# Design review: a minibinder for a Tn5 transposase dimerisation domain-containing protein

The target was a Transposase Tn5 dimerisation domain-containing protein from Burkholderiales.

Target sequence: MSRQSVLTDGSTLLFFDPDEIQAAYLLRKKTPPDKPRLNDVLRQVACIGGFLARKSDGEPGVKTIWLGLKDVHVAVETIRTLREIGALKSCV

Starting binder: QTRLERQFEFFKSFMRISKRLPRVADEIISAVEKAVKAAEGSPAKQIVVRHLMAAVLAQLFLDPSSETDEEVLESVEREAEGILQ

All structures and binding effects here were computed, and only experiments could confirm them.

## Round 1: H51Q, S65I, E79V

After H51Q, S65I and E79V, the binder was predicted to bind more loosely than the starting design, which remained the reference. Binder His51, on helix 3, had rested against target Trp66 and Leu69, while binder Ser65 and Glu79 contributed little. Losing the histidine ring may have mattered, but the variant could not be placed reliably.

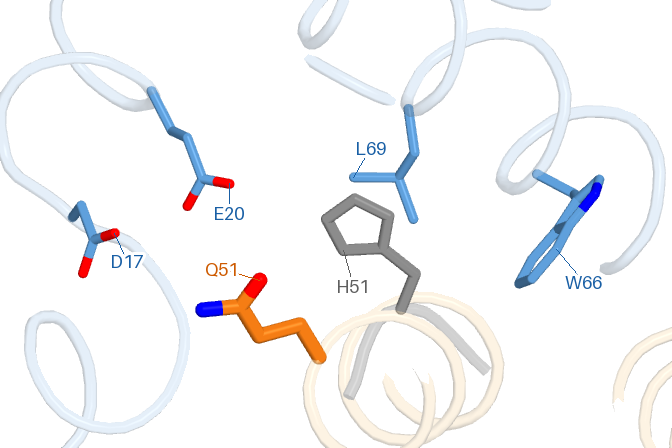
H51Q overlaid on the earlier pose, with the old side chain gray, the new one orange and target residues, including Trp66 and Leu69, blue. Each close-up shows one of several predicted models, with close polar atoms joined by dashes; a bond that most other predictions lack is treated as absent in the text.

## Round 2: R3F, Q7F, R50M

Carrying R3F, Q7F and R50M, the binder was expected to attach far less firmly. Binder Arg3, Gln7 and Arg50 had hydrogen-bonded to the target backbone from Leu13 to Phe15, and the arginines formed salt bridges with target Asp17 and Glu20, respectively. Hydrophobic side chains cannot supply those bonds, which may explain why no dependable pose emerged.

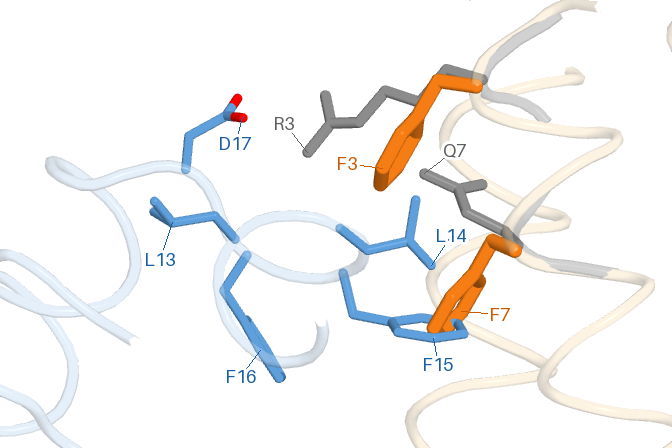
R3F and Q7F overlaid on the earlier pose, beside target Leu13 through Asp17.

## Round 3: D63P, E79I

For D63P with E79I, the predicted call was enhanced binding. On binder helix 4, Glu79 had only grazed target Trp66, whereas isoleucine settled against it, plausibly a better partner for the aromatic ring. Binder position 63 made no lasting contact in either form, though proline may have stiffened its loop. Nearby, binder Gln59 reached target Gly61 and Val62, and binder Glu67 hydrogen-bonded to the latter's backbone. Both mutations entered the reference.

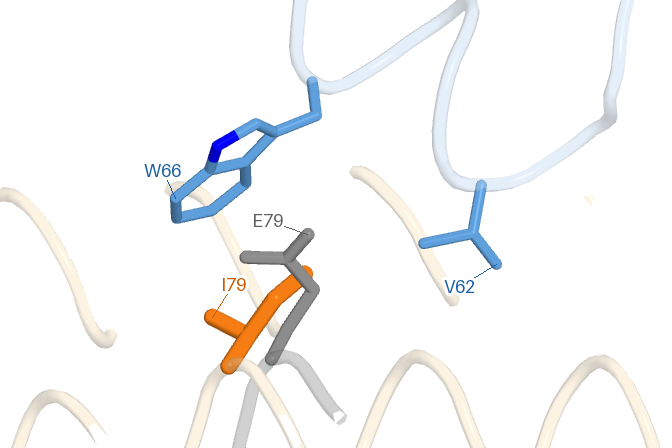
E79I with target Val62 and Trp66.

## Round 4: V48Y, R50L, L57Y

After V48Y, R50L and L57Y, modelled binding was far looser, with no trustworthy pose. Binder Val48 had touched target Trp66, and binder Leu57 target Phe15. The tyrosines added bulk at both sites, while leucine could not reproduce the salt bridge or hydrogen bond of binder Arg50, a plausible cause shared with round 2.

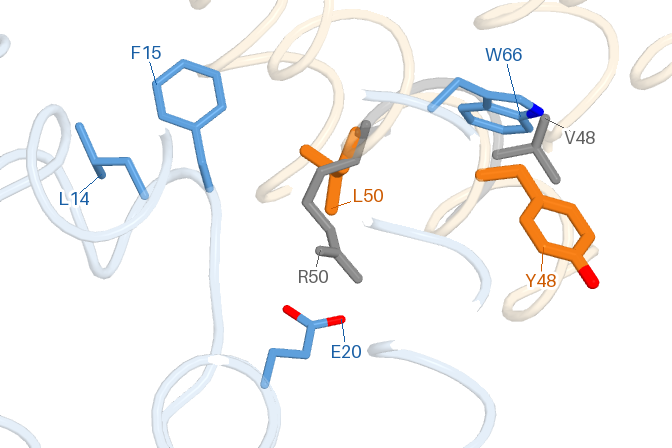
R50L and V48Y with target Phe15, Glu20 and Trp66.

## Round 5: I47L, L57F, L62K

With I47L, L57F and L62K, the binder was predicted to hold far less firmly. Binder Leu62 had lain against target Arg43, so lysine there may have met charge repulsion. The other mutations altered a faint contact with target His73 and the contact with target Phe15. No convincing pose was available to separate these effects.

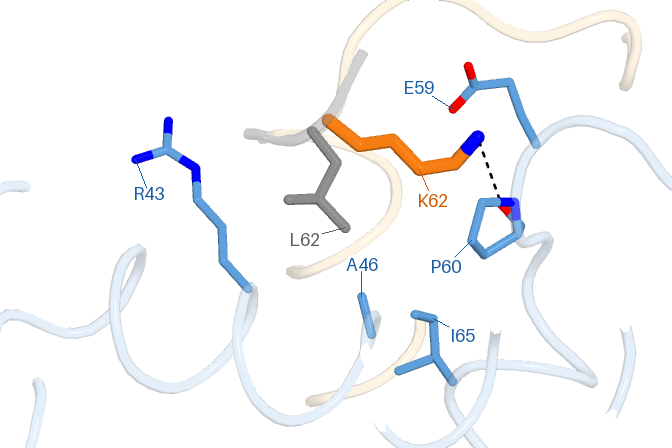
L62K with target Arg43, Glu59 and Pro60.

## Round 6: R3F, F10H, A54S

The prediction for R3F, F10H and A54S was reduced binding. Binder Phe3 still touched target Leu14 but lacked the arginine's hydrogen bonds and salt bridge. Binder His10 kept target Leu14 and Phe15 while losing Ser11 and Leu38, suggesting that the smaller, polar ring covered this patch poorly. Binder Ser54, like alanine, made only glancing contact.

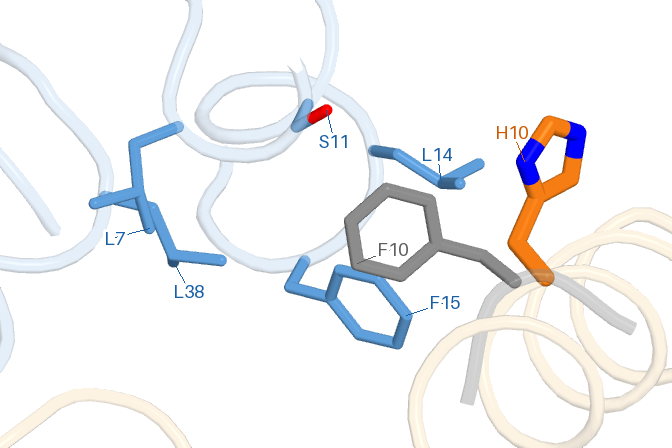
F10H with target Ser11, Leu14, Phe15 and Leu38.

## Round 7: Q7F, F10K

After Q7F and F10K, the binder was computed to bind more loosely. Binder Phe7 stayed against target Leu14 and Phe15 but gave up glutamine's hydrogen bond to the backbone. Binder Lys10 lost target Ser11 and Leu38 and brought charge to a largely nonpolar patch. The unchanged binder Arg3 also let go of target Leu14, hinting that helix 1 had shifted.

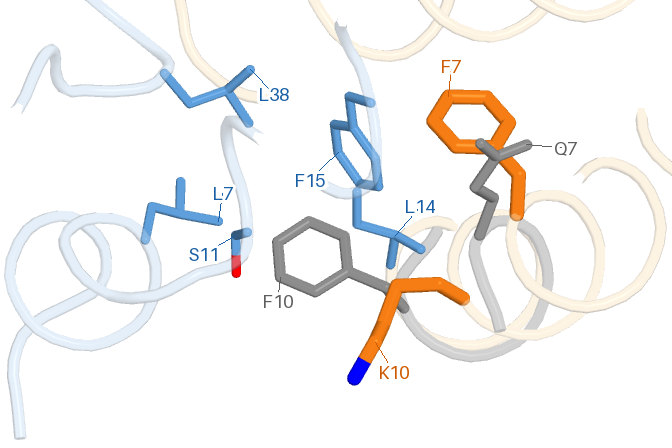
F10K and Q7F with target Leu14, Phe15 and Leu38.

## Round 8: I47F, A55M

Carrying I47F and A55M, the binder was expected to attach much less firmly. Binder Phe47 engaged target His73 more fully than isoleucine had, and binder Met55 added target Val62 to alanine's contact with Ile65. These contacts did not explain the loss.

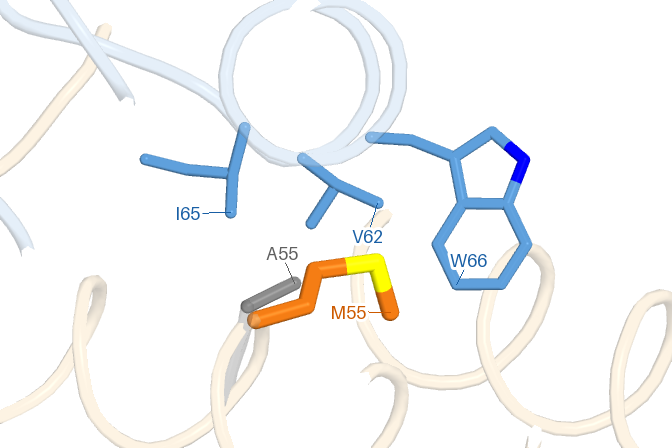
A55M with target Val62, Ile65 and Trp66.

## Round 9: Q59G, R78Y

For Q59G with R78Y, the predicted call was weaker binding. Binder Gln59 had leaned on target Gly61 and Val62, whereas glycine merely brushed target Ile65 and may have loosened the end of helix 3. Replacing binder Arg78 removed a positive charge near target Lys63, but the tyrosine found no stable partner.

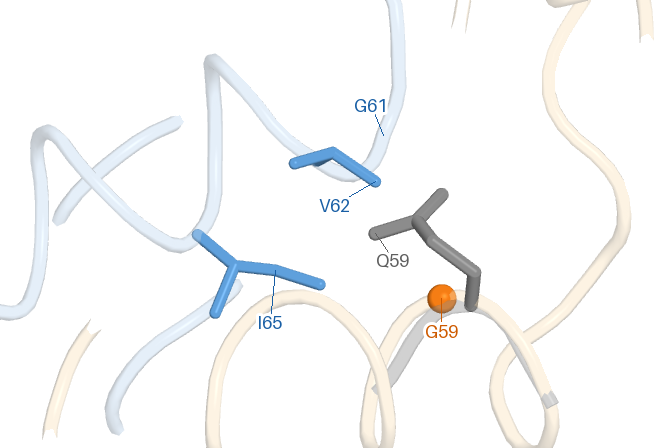
Q59G with target Gly61, Val62 and Ile65.

## Round 10: I47R, V48D, Q59K

After I47R, V48D and Q59K, the binder was predicted to bind far tighter. Binder Arg47 lay against target His73, which isoleucine had hardly reached. Binder Asp48 kept the contact with target Trp66 and added a hydrogen bond to it through its own backbone. Binder Lys59 retained target Val62 and exchanged the Gly61 contact for a hydrogen bond to the backbone of target Pro60, a role suited to a long, flexible donor.

Elsewhere, binder Ala55 replaced His51 against target Trp66, and binder Phe61 reached target Arg3. No single mutation could be credited, and all three joined the reference.

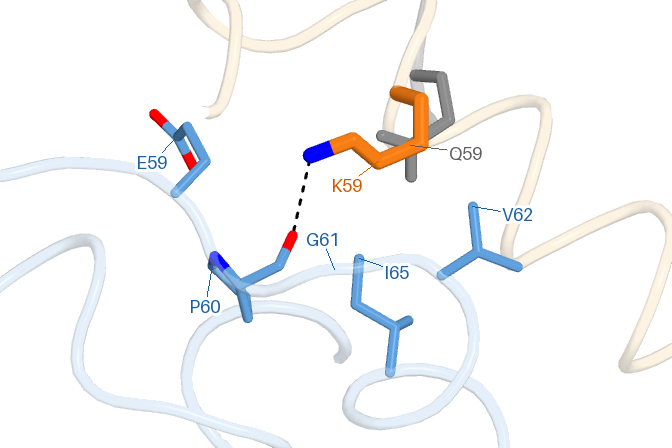
Q59K with target Pro60, Gly61 and Val62.

## Round 11: M53E, A58L, V76I

With M53E, A58L and V76I, the modelled attachment was far less firm. Binder Glu53 still met target Phe15, but placed a carboxylate where methionine had offered a nonpolar surface. Binder Leu58 added target Ala46, and binder Ile76 closed in on target Val62. Meanwhile, binder Phe61 lost target Arg3 and Leu42, and binder Ser65 lost target Glu59. Buried charge or crowding could have outweighed the gains.

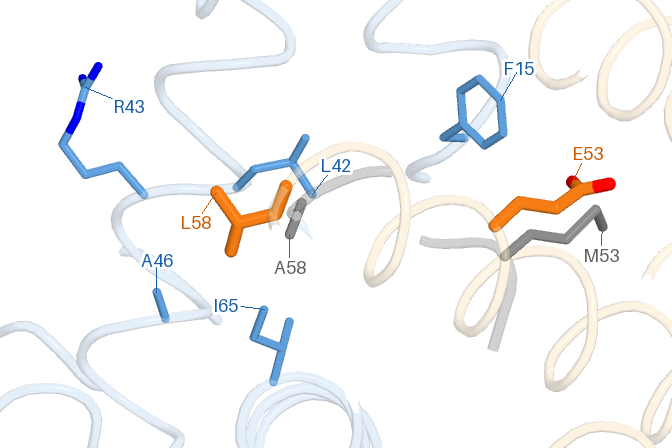
A58L and M53E with target Phe15, Leu42, Ala46 and Ile65.

## Round 12: A55G, A58D

The prediction for A55G and A58D was sharply reduced binding, without a reliable pose. Binder Ala55 had fitted against target Ile65 and Trp66, and binder Ala58 against target Leu42 and Ile65. Glycine probably weakened both packing and helix, while aspartate would have pointed a charge at hydrophobic side chains.

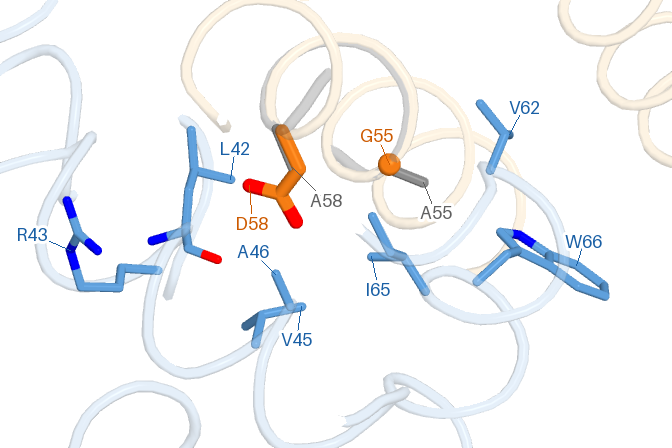
A55G and A58D overlaid on the earlier pose, near target Leu42, Ile65 and Trp66.

## Round 13: R50I, L57W

After R50I and L57W, computed binding was much looser and the binder's placement uncertain. Both original residues had touched target Phe15. Isoleucine could neither bond to that residue's backbone nor pair with target Glu20, echoing the earlier replacements of binder Arg50, although the bulky tryptophan may also have contributed.

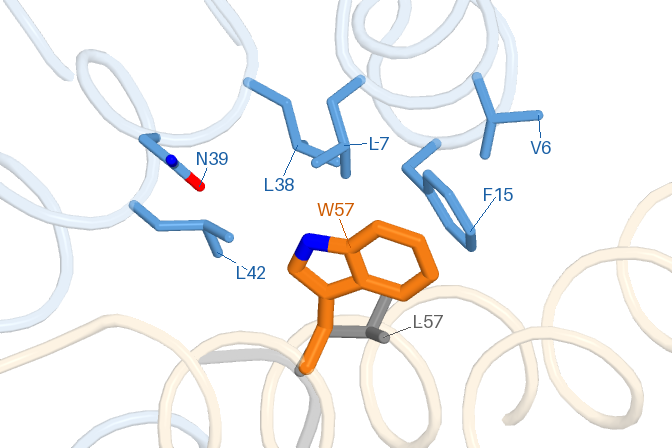
L57W with target Phe15, Leu38, Asn39 and Leu42.

## Round 14: F14E, A54L

Carrying F14E and A54L, the binder was predicted to attach more firmly. Binder Ala54 had scarcely reached target Phe16, Leu42 and Leu69. Leucine engaged all of them along with target Phe15, apparently filling a hydrophobic hollow. Binder Glu14 traded phenylalanine's contact with target Val6 for a salt bridge to target Arg3, and binder Arg20 no longer sat near that positive charge.

Binder Val72 also gained target Val62, while binder Asp48 lost its backbone hydrogen bond. Both mutations were carried into the reference, their separate effects unresolved.

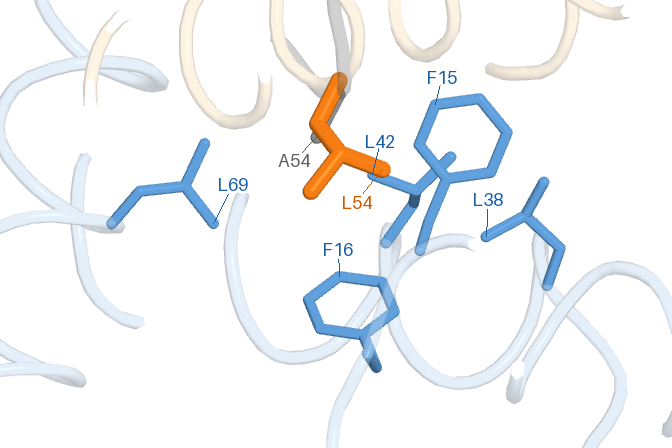
A54L with target Phe15, Phe16, Leu42 and Leu69.

## Round 15: L57Y, S75A

For L57Y with S75A, the predicted call was essentially unchanged binding, and the reference stood. Binder Tyr57 left target Phe15 for Leu38, Asn39 and Leu42, hydrogen-bonding to the asparagine. Binder Ala75 lost serine's contact with target Val62, and binder Met53 also slipped off target Phe15. Gains and losses may have cancelled, but tyrosine at 57 appeared tolerable in this setting.

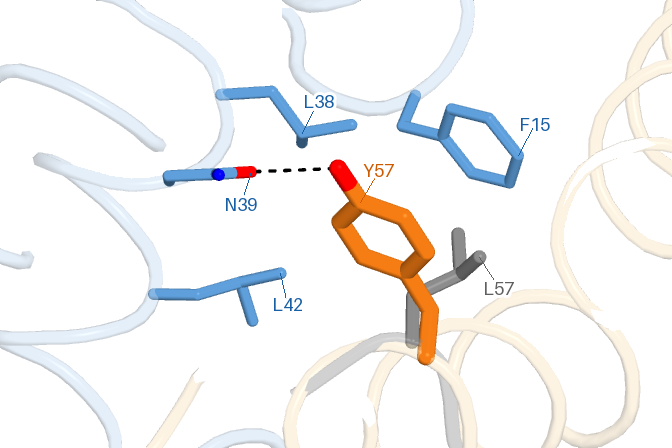
L57Y with target Phe15, Leu38, Asn39 and Leu42.

## Round 16: R3M, Q7Y, E67T

After R3M, Q7Y and E67T, the binder was expected to bind far more loosely. Binder Tyr7 preserved glutamine's contacts, including the hydrogen bond, but binder Met3 and Thr67 both disengaged. That removed polar anchors at separate sites: target Leu13, Leu14 and Asp17, and the backbone of target Val62. Binder Phe10 also lost target Ser11 and Leu38.

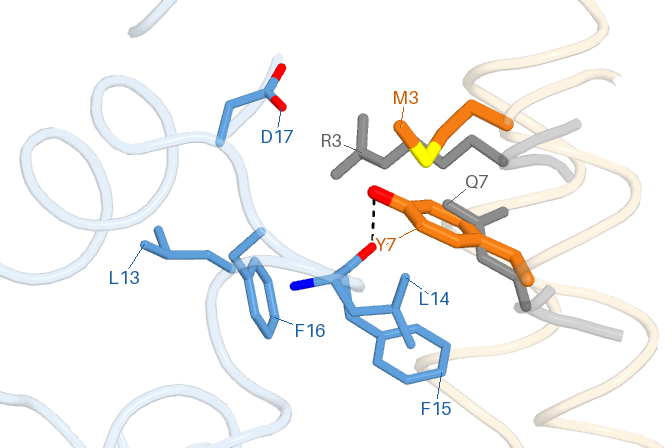
Q7Y and R3M with target Leu13 through Asp17.

## Round 17: R3K, Q7R, L57Y

With R3K, Q7R and L57Y, the binder was predicted to hold less firmly. Binder Lys3 kept the charge but none of arginine's contacts, suggesting that the guanidinium group mattered. Binder Arg7 retained the hydrogen bond to target Leu14 but lost Phe15, and both it and binder Arg50 paired with target Asp17, apparently without compensating. Binder Tyr57 turned to target Leu7 and Leu38, while binder Phe10 lost the latter.

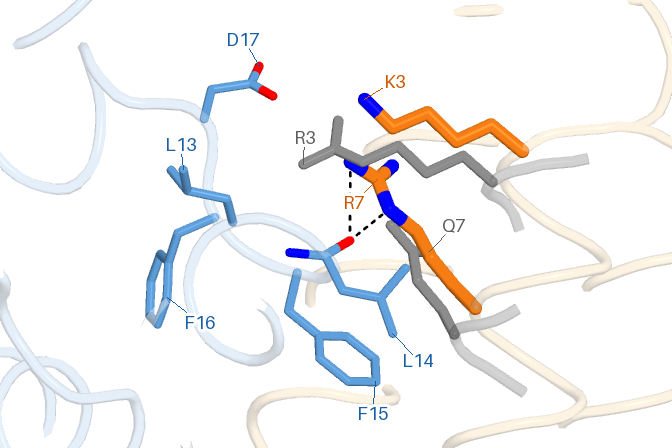
Q7R and R3K with target Leu13 through Asp17.

## Round 18: L52E, A58K

The prediction for L52E and A58K was reduced binding. Binder position 52 only skimmed target Trp66 in either form. Binder Lys58 kept target Ile65 and added Ala46, but its length and charge may have suited this nonpolar site poorly. Binder Asp48 also lost a salt bridge to target Lys70, and binder Lys59 shifted from target Val62 to Gly61.

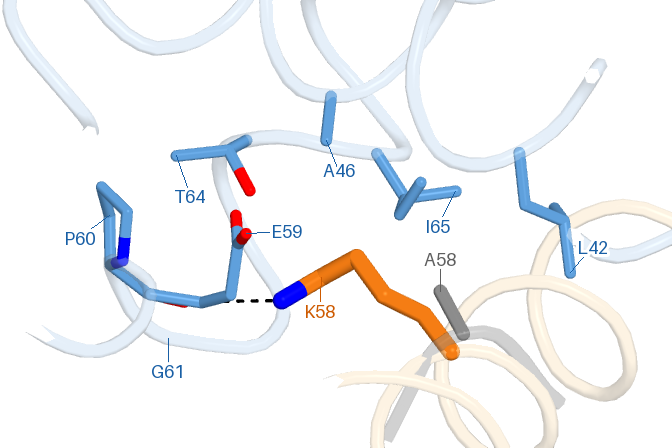
A58K with target Leu42, Ala46 and Ile65.

## The best design

The round 14 design ranked highest, with predicted binding far better than the start. It carried F14E, I47R, V48D, A54L, Q59K, D63P and E79I.

Final binder: QTRLERQFEFFKSEMRISKRLPRVADEIISAVEKAVKAAEGSPAKQRDVRHLMLAVLAKLFLPPSSETDEEVLESVERIAEGILQ

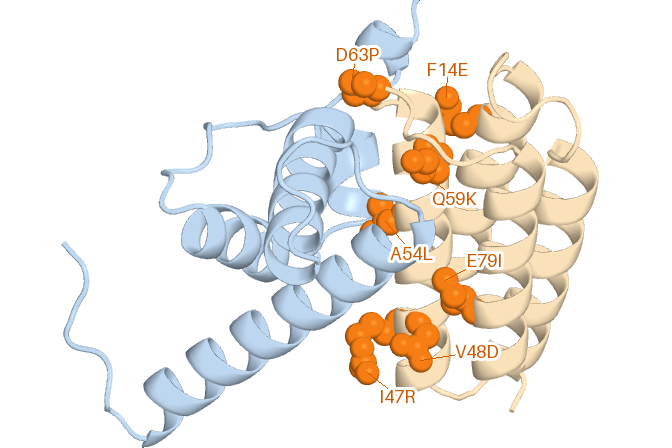
The final complex, with the target pale blue, the binder pale orange and side chains that differ from the start as orange spheres.

## What this target wants from a binder

The predictions favored polar anchors around a hydrophobic centre. Binder Arg3, Gln7 and Arg50 bonded to the target backbone from Leu13 to Phe15, with the arginines also pairing with target Asp17 and Glu20. Every variant that replaced either arginine fared worse, though each carried other mutations too.

In the centre, they favored nonpolar side chains sized to the available space: binder Phe10, Met53 and Leu54 around target Phe15, alanines at 55 and 58 against target Ile65, and binder Ile79 alongside His51 on target Trp66. Binder Phe61 and Leu62 covered target Leu42, and binder position 57 accepted leucine or, in one setting, tyrosine.

At the rim, the favored design matched binder Glu14 with target Arg3, binder Asp48 with target Lys70 and binder Arg47 with target His73. Binder Lys59 and Glu67, on either side of Pro63, bonded to the target backbone at Pro60 and Val62.

The predictions argued against charge at binder positions 10, 53, 58 and 62, extra bulk at 55 and 58, and glycine in helix 3. Because mutations always came in groups, these preferences remain inferences.